Trp90 stands out on the surface of this target, a large indole ring carried on a loop. The protein is 2-amino-4-hydroxy-6-hydroxymethyldihydropteridine pyrophosphokinase, a folate biosynthesis enzyme, here from Bacteroidota. The binder is a 119-residue nanobody, and both chains are numbered sequentially, without an antibody numbering scheme.

Target sequence: MKINQVYLGLGSNLGNRQENLNMARLQISQNVGSIIAQSAIYETAAWGLKEQNDFLNQVICVSTKLQPLEVLAAVLAVELAMGRKRDLKWGARLIDIDVLYYNNEIIQLPELVVPHPFIQERRFVLAPLAEIAGALLHPQLQLSNAQLLEVCADTSEVRKKQ

Starting nanobody: QVQLQESGGGLVQAGGSLRLSCAASGITLSLFDAAWYRQTPGKQRERIAIINIGGDTDYVDSVKGRFTISRDDAKNTMYLQMNSLIPEDTAVYYCNLELRQSLPGRNFWGRGTQVTVSS

Every structure and binding change described here is a computational prediction, not an experimental observation.

At the start, the nanobody's CDR2 rests against the target's Trp90 and pairs with Arg84. CDR1 meets the target's Pro110 and Glu111 and a helix bearing Ala73 and Leu76. CDR3 spans the site, reaching target residues from Glu79 and Arg93 to Pro117 and Phe118. Each candidate is made from the best design so far, the current lead, and compared with it.

The I27L variant is likely to bind the target far more avidly than the starting design. In CDR1, Ile27 packs against the target's Pro110 and Glu111, whereas leucine keeps only Pro110. Meanwhile the binder's Ser102 gains backbone and side-chain hydrogen bonds to the target's Asp98. The local contacts do not explain the gain, though moving the side chain's branch point may let the loops settle differently. This candidate becomes the current lead.

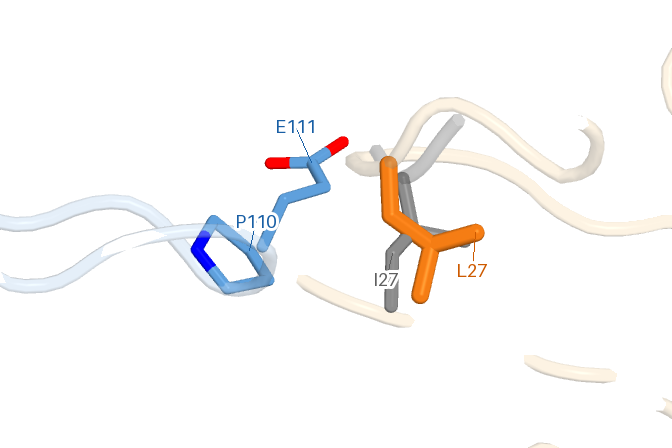
I27L beside the target's Pro110 and Glu111, with the old side chain gray, the new one orange and target residues blue. The close-ups each come from a single predicted structure, whose polar contacts are dashed; the discussion ignores those that don't recur across predictions.

F108L, placed in the current lead, is predicted to shift binding unfavorably. Phe108 of CDR3 lies against the target's Pro110, but leucine finds no lasting partner and the nanobody moves. Binder residues 101 and 102 make new contacts around the target's Pro110 to Val113, while Leu99 and Arg100 lose theirs with Glu111, Leu76 and Arg93. Aromatic rings stack well on proline, which may help hold the pose. Phe108 stays.

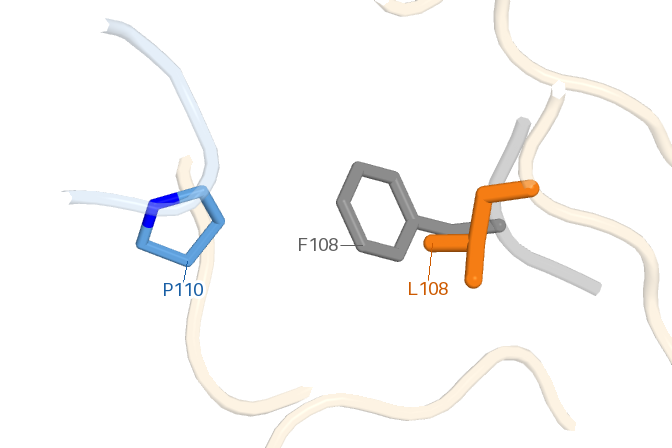
F108L with the target's Pro110.

With L31I+D56E in place, predicted binding is much weaker than for the current lead. Leu31 in CDR1 touches the target's Ala73, Leu76 and Glu111, while Asp56 in CDR2 has no stable contact in this lead. The candidate cannot be placed reliably on the target, so there are no new contacts to interpret, and we cannot divide the loss between the replacements. Neither is kept.

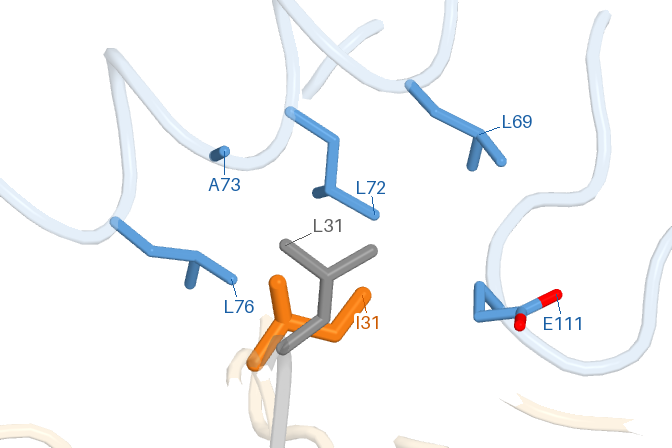
L31I with the target's Leu69, Leu72, Ala73, Leu76 and Glu111.

The modeled complex suggests that I53T greatly loosens binding. Ile53 in CDR2 packs on the target's Leu76, whereas the smaller, polar threonine only grazes Leu80. The binder's Gly54 and Asp56 engage the target's Arg84, but Ser102 loses a backbone hydrogen bond to His116. This leucine-rich helix face probably needs a larger nonpolar partner, and Ile53 remains.

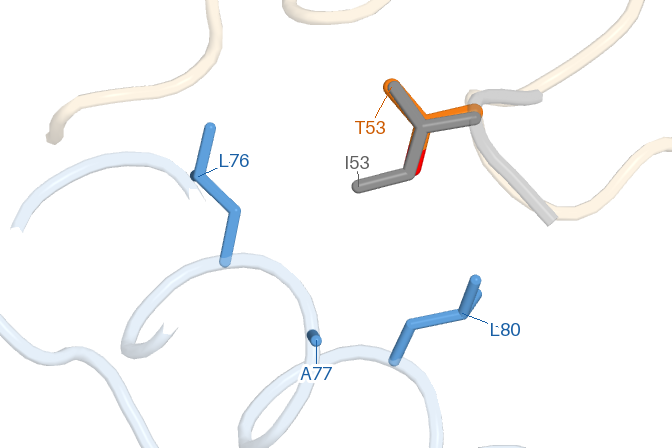
I53T with the target's Leu76, Ala77 and Leu80.

The S102R+P104D variant, altered in CDR3, is expected to bind more avidly than the current lead. Ser102 hydrogen-bonds to the target's Asp98 and His116; arginine instead reaches Phe55, Asp96 and Phe124 and hydrogen-bonds to Asn57. Position 104 exchanges the target's Phe118 for His116 and Pro117. The binder's Gly54 and Asp56 also bond to the target's Arg84, although a few packing contacts elsewhere lapse. A long cation plausibly suits this aromatic and acidic pocket, but the gain belongs to the pair. Both replacements enter the current lead.

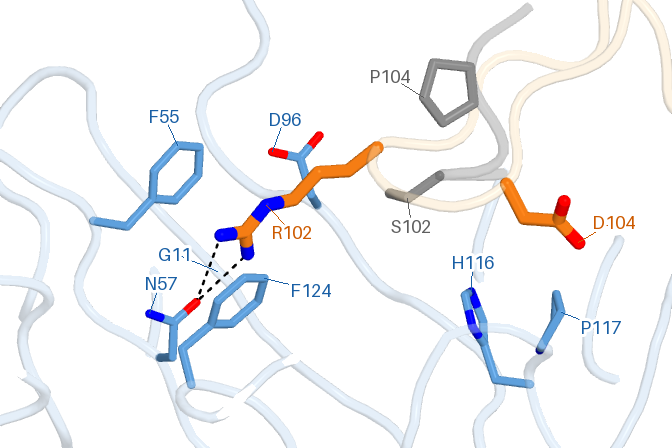
S102R+P104D with the target's Gly11, Phe55, Asn57, Asp96, His116, Pro117 and Phe124.

D56F shifts predicted binding sharply for the worse. The binder's Asp56 now forms a salt bridge with the target's Arg84 and touches Lys89 and Trp90. Phenylalanine retains only Trp90, and the backbone hydrogen bond from the binder's Gly54 to Arg84 disappears too. A ring beside the tryptophan seems a poor trade for these polar links, so Asp56 stays.

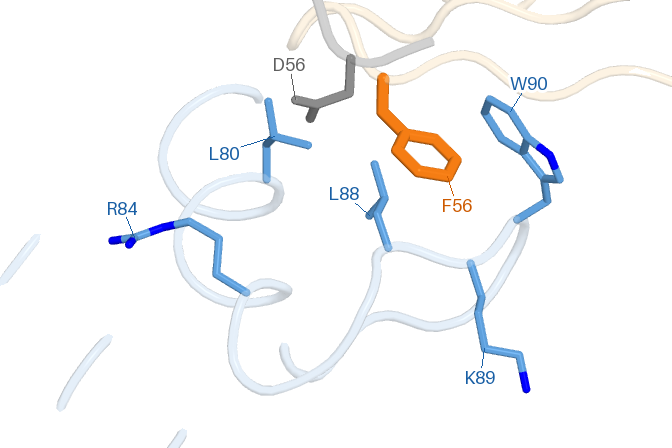
D56F with the target's Leu80, Arg84, Leu88, Lys89 and Trp90.

With F108I, computed binding is far weaker than for the current lead. Isoleucine scarcely reaches the target's Pro110, where phenylalanine packs. The binder's Leu27 regains Pro110, but Arg106 loses its hydrogen bond to that residue's backbone and Leu31 leaves the target's Leu76. Like leucine, isoleucine appears unable to stand in for a flat ring, and it is set aside.

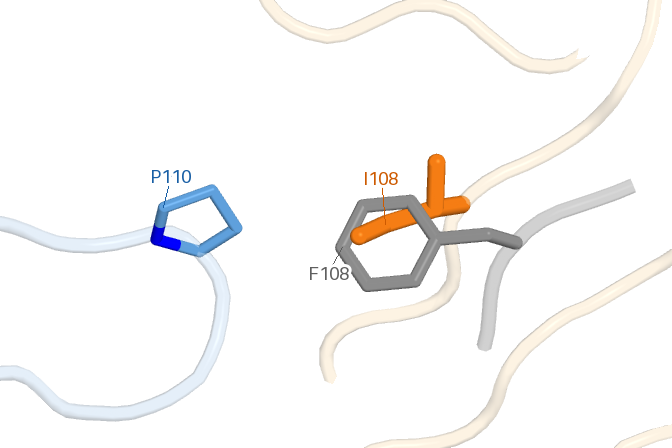
F108I with the target's Pro110.

Modeling suggests that I50L+R106V loosens binding substantially. Position 50 in CDR2 packs on the target's Trp90 with either side chain. In CDR3, Arg106 hydrogen-bonds to the target backbone at Leu109 and Pro110, which valine cannot do with its side chain; it merely brushes Pro110. Other CDR3 residues gain contacts, while the binder's Leu31 and Gly54 lose the target's Leu76 and Arg84. The missing arginine is a natural suspect, but I50L may contribute. Both are dropped.

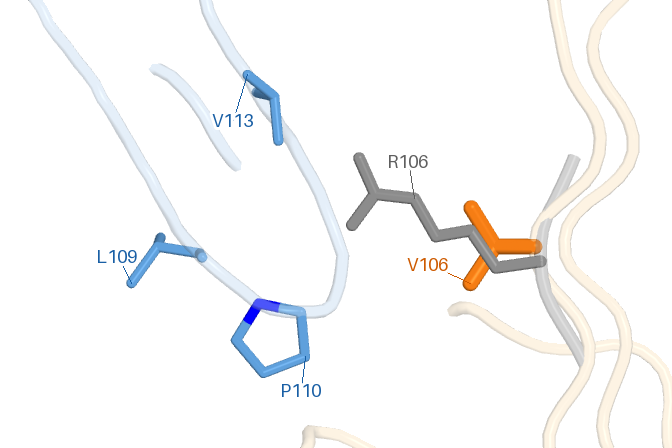
R106V with the target's Leu109, Pro110 and Val113.

The F108M variant is likely to bind far less avidly than the current lead. Methionine preserves the packing on the target's Pro110, and the binder's Leu27 and Leu103 gain Pro110 and Val125, although Leu31 loses Leu76. These contacts hardly explain so large a drop. Taken with leucine and isoleucine, the result suggests that the ring itself matters, beyond simply touching the proline. Phe108 is retained.

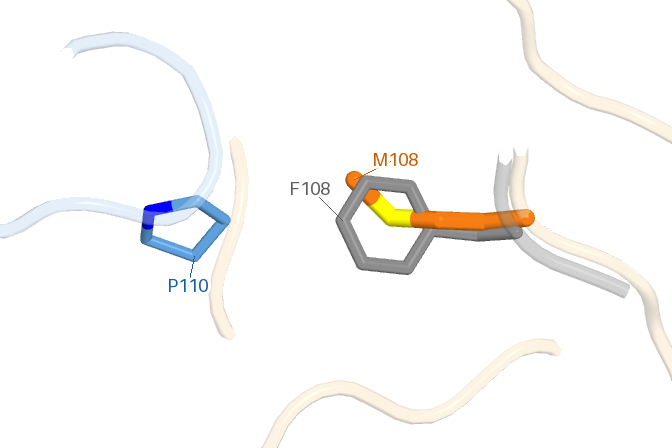
F108M with the target's Pro110.

L103K, introduced into the current lead, is predicted to shift binding very unfavorably. Leu103 in CDR3 packs against the target's Asp98, His116 and Phe124. Lysine gives these up for salt bridges with Asp96 and Asp98. Some packing appears elsewhere, but the binder's Arg100 and Arg106 lose hydrogen bonds to the target's Arg93 and Pro110. Burying a charge costs hydration, and these salt bridges may not repay that cost and the lost interactions. Leu103 stays.

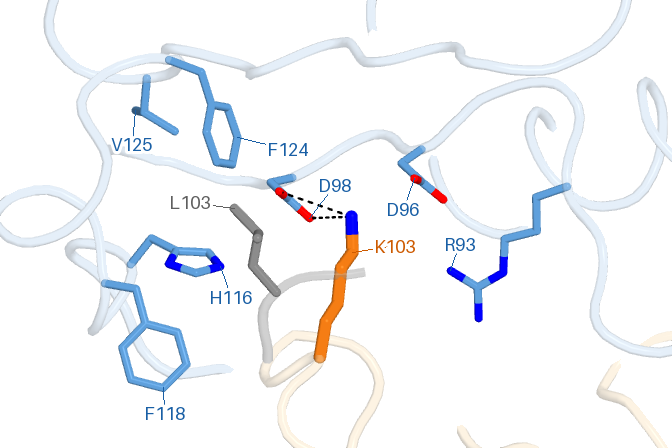
L103K with the target's Arg93, Asp96, Asp98, His116, Phe118, Phe124 and Val125.

With L31K in place, binding is expected to be much weaker. The binder's Leu31 sits against the target's Ala73, Leu76 and Glu111, and the lysine candidate yields no trustworthy pose. Despite the nearby glutamate, this largely nonpolar spot may be a poor home for a charge. The current lead is unchanged.

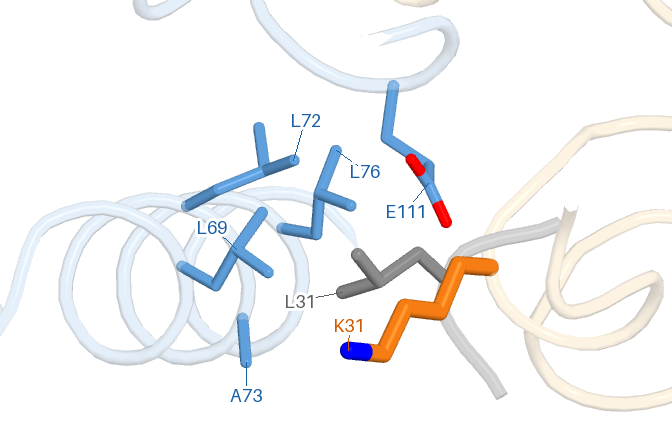
L31K with the target's Leu69, Leu72, Ala73, Leu76 and Glu111.

The model suggests that R102V markedly loosens binding. Valine touches the target's Asp96 and makes a backbone hydrogen bond to Asp98, but arginine's contacts with Phe55, Phe124 and Asn57 are gone. The pocket apparently rewards reach and a polar tip, and valine has neither. The binder keeps Arg102.

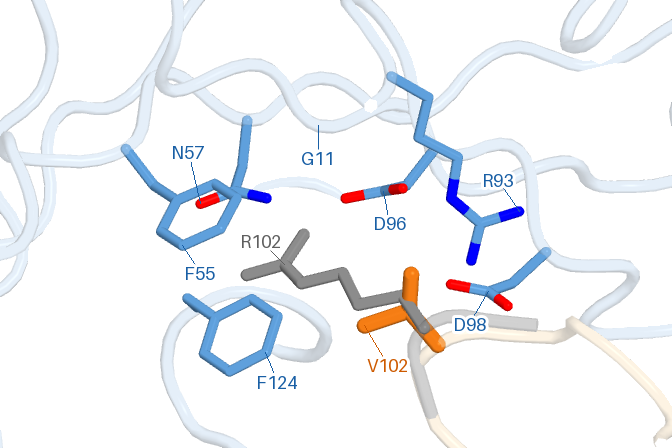
R102V with the target's Gly11, Phe55, Asn57, Arg93, Asp96, Asp98 and Phe124.

The L31I variant, this time without a second replacement, is likely to bind far less avidly than the current lead. Isoleucine keeps the target's Ala73 and Glu111 but trades Leu76 for Leu72. Hydrophobicity alone is evidently insufficient; leucine's shape probably fits the helix better. This replacement could also account for the earlier L31I+D56E result, leaving D56E unresolved. Leu31 remains.

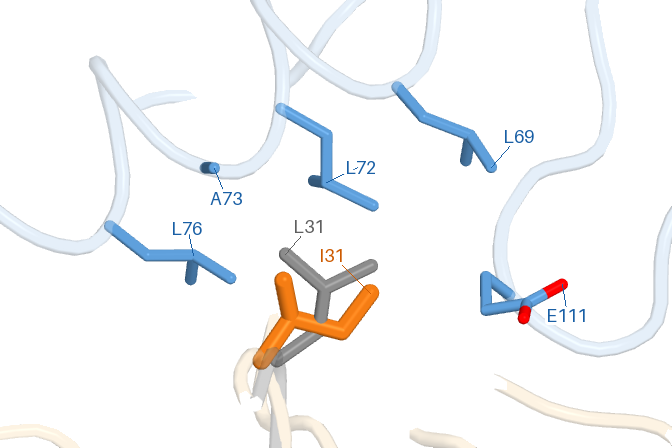
L31I with the target's Leu69, Leu72, Ala73, Leu76 and Glu111.

L27D moves predicted binding strongly in the unfavorable direction. The binder's Leu27 only skims the target's Pro110 and Glu111 in this lead, yet with aspartate no dependable complex emerges. A carboxylate might be repelled by Glu111, or CDR1 might need a nonpolar residue to hold its shape. Leu27 is kept.

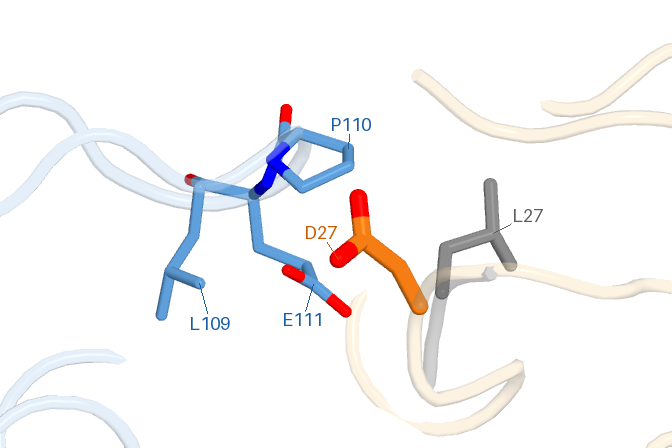
L27D, laid onto the earlier design's pose, with the target's Leu109, Pro110 and Glu111.

With Q101R in place, predicted binding is stronger than for the current lead. Gln101 in CDR3 hydrogen-bonds to the backbone of the target's Ile97. Arginine preserves that bond, packs on Leu76 and forms salt bridges with Glu79 and Asp98. The binder's Arg100 also meets the target's Gly91, and Asp104 hydrogen-bonds to His116 while coming close to the like-charged Asp98. Unlike lysine at 103, this cation adds ion pairs without surrendering the existing contact, which may explain the difference. The candidate becomes the current lead.

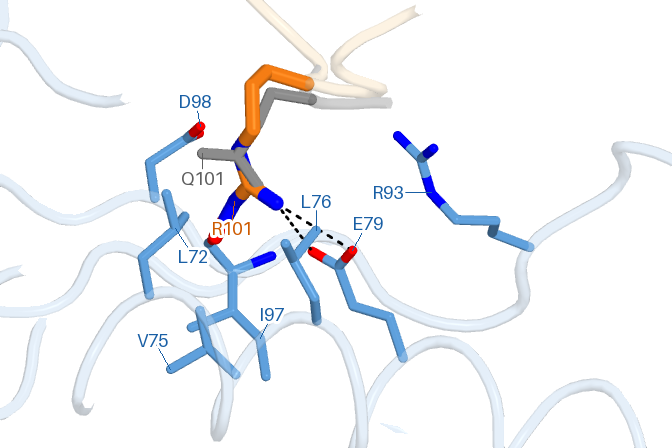
Q101R with the target's Leu72, Val75, Leu76, Glu79, Arg93, Ile97 and Asp98.

The modeled complex indicates that R102Y loosens binding a great deal. Tyrosine packs on the target's Phe55, Asp96 and Phe124, as arginine does, but lacks the hydrogen bond to Asn57. The binder's Arg100 and Asp104 also lose their new links to Gly91 and His116. Since both small valine and bulky tyrosine fall short, arginine's charged, hydrogen-bonding tip probably matters beyond filling space. Arg102 stays.

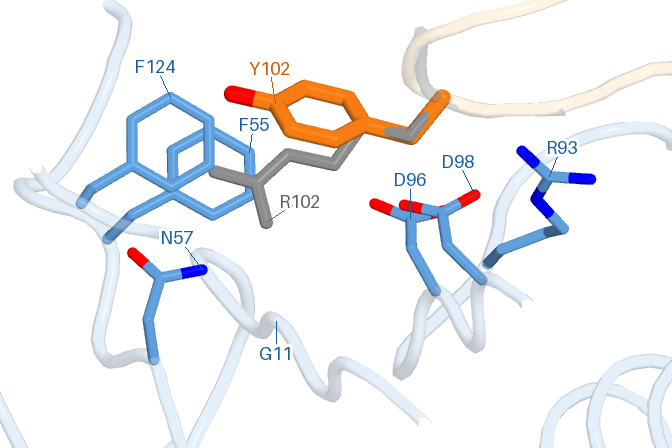
R102Y with the target's Gly11, Phe55, Asn57, Arg93, Asp96, Asp98 and Phe124.

The best design overall is therefore I27L+Q101R+S102R+P104D. Its interface is modeled with confidence, and it is predicted to bind far better than the starting nanobody.

Final sequence: QVQLQESGGGLVQAGGSLRLSCAASGLTLSLFDAAWYRQTPGKQRERIAIINIGGDTDYVDSVKGRFTISRDDAKNTMYLQMNSLIPEDTAVYYCNLELRRRLDGRNFWGRGTQVTVSS

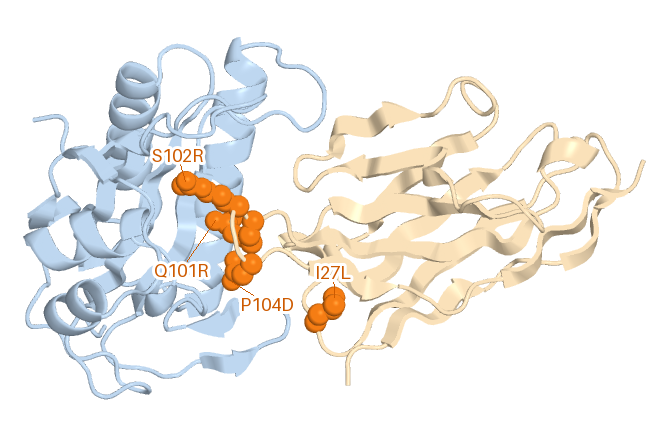
The whole final complex, with the target pale blue, the binder pale orange and side chains that differ from the start as orange spheres.

For this target, the predictions favor two arginines in CDR3: one at 101 bridging the target's Glu79 and Asp98, and one at 102 reaching Asn57 in the pocket lined by Phe55 and Phe124. Beside them, binder position 103 does better with leucine than lysine against the target's His116 and Phe124. The binder's Asp104 is accommodated, though its own contribution is untested.

Around this center, the predictions favor leucine at binder position 31 and isoleucine at 53 against the target's Leu76 helix, aspartate at 56 facing Arg84, and phenylalanine at 108 on Pro110. Leucine is preferred at 27 despite having no steady contact in the final complex. The binder's Ile50 on the target's Trp90 and Arg106 on the Pro110 backbone are worth preserving, although they were only replaced together. The changes to avoid are aspartate at 27, lysine at 31 or 103, threonine at 53, and nonpolar substitutes that alter the shape at 31, remove the ring at 108 or sacrifice the polar links at 56 and 102.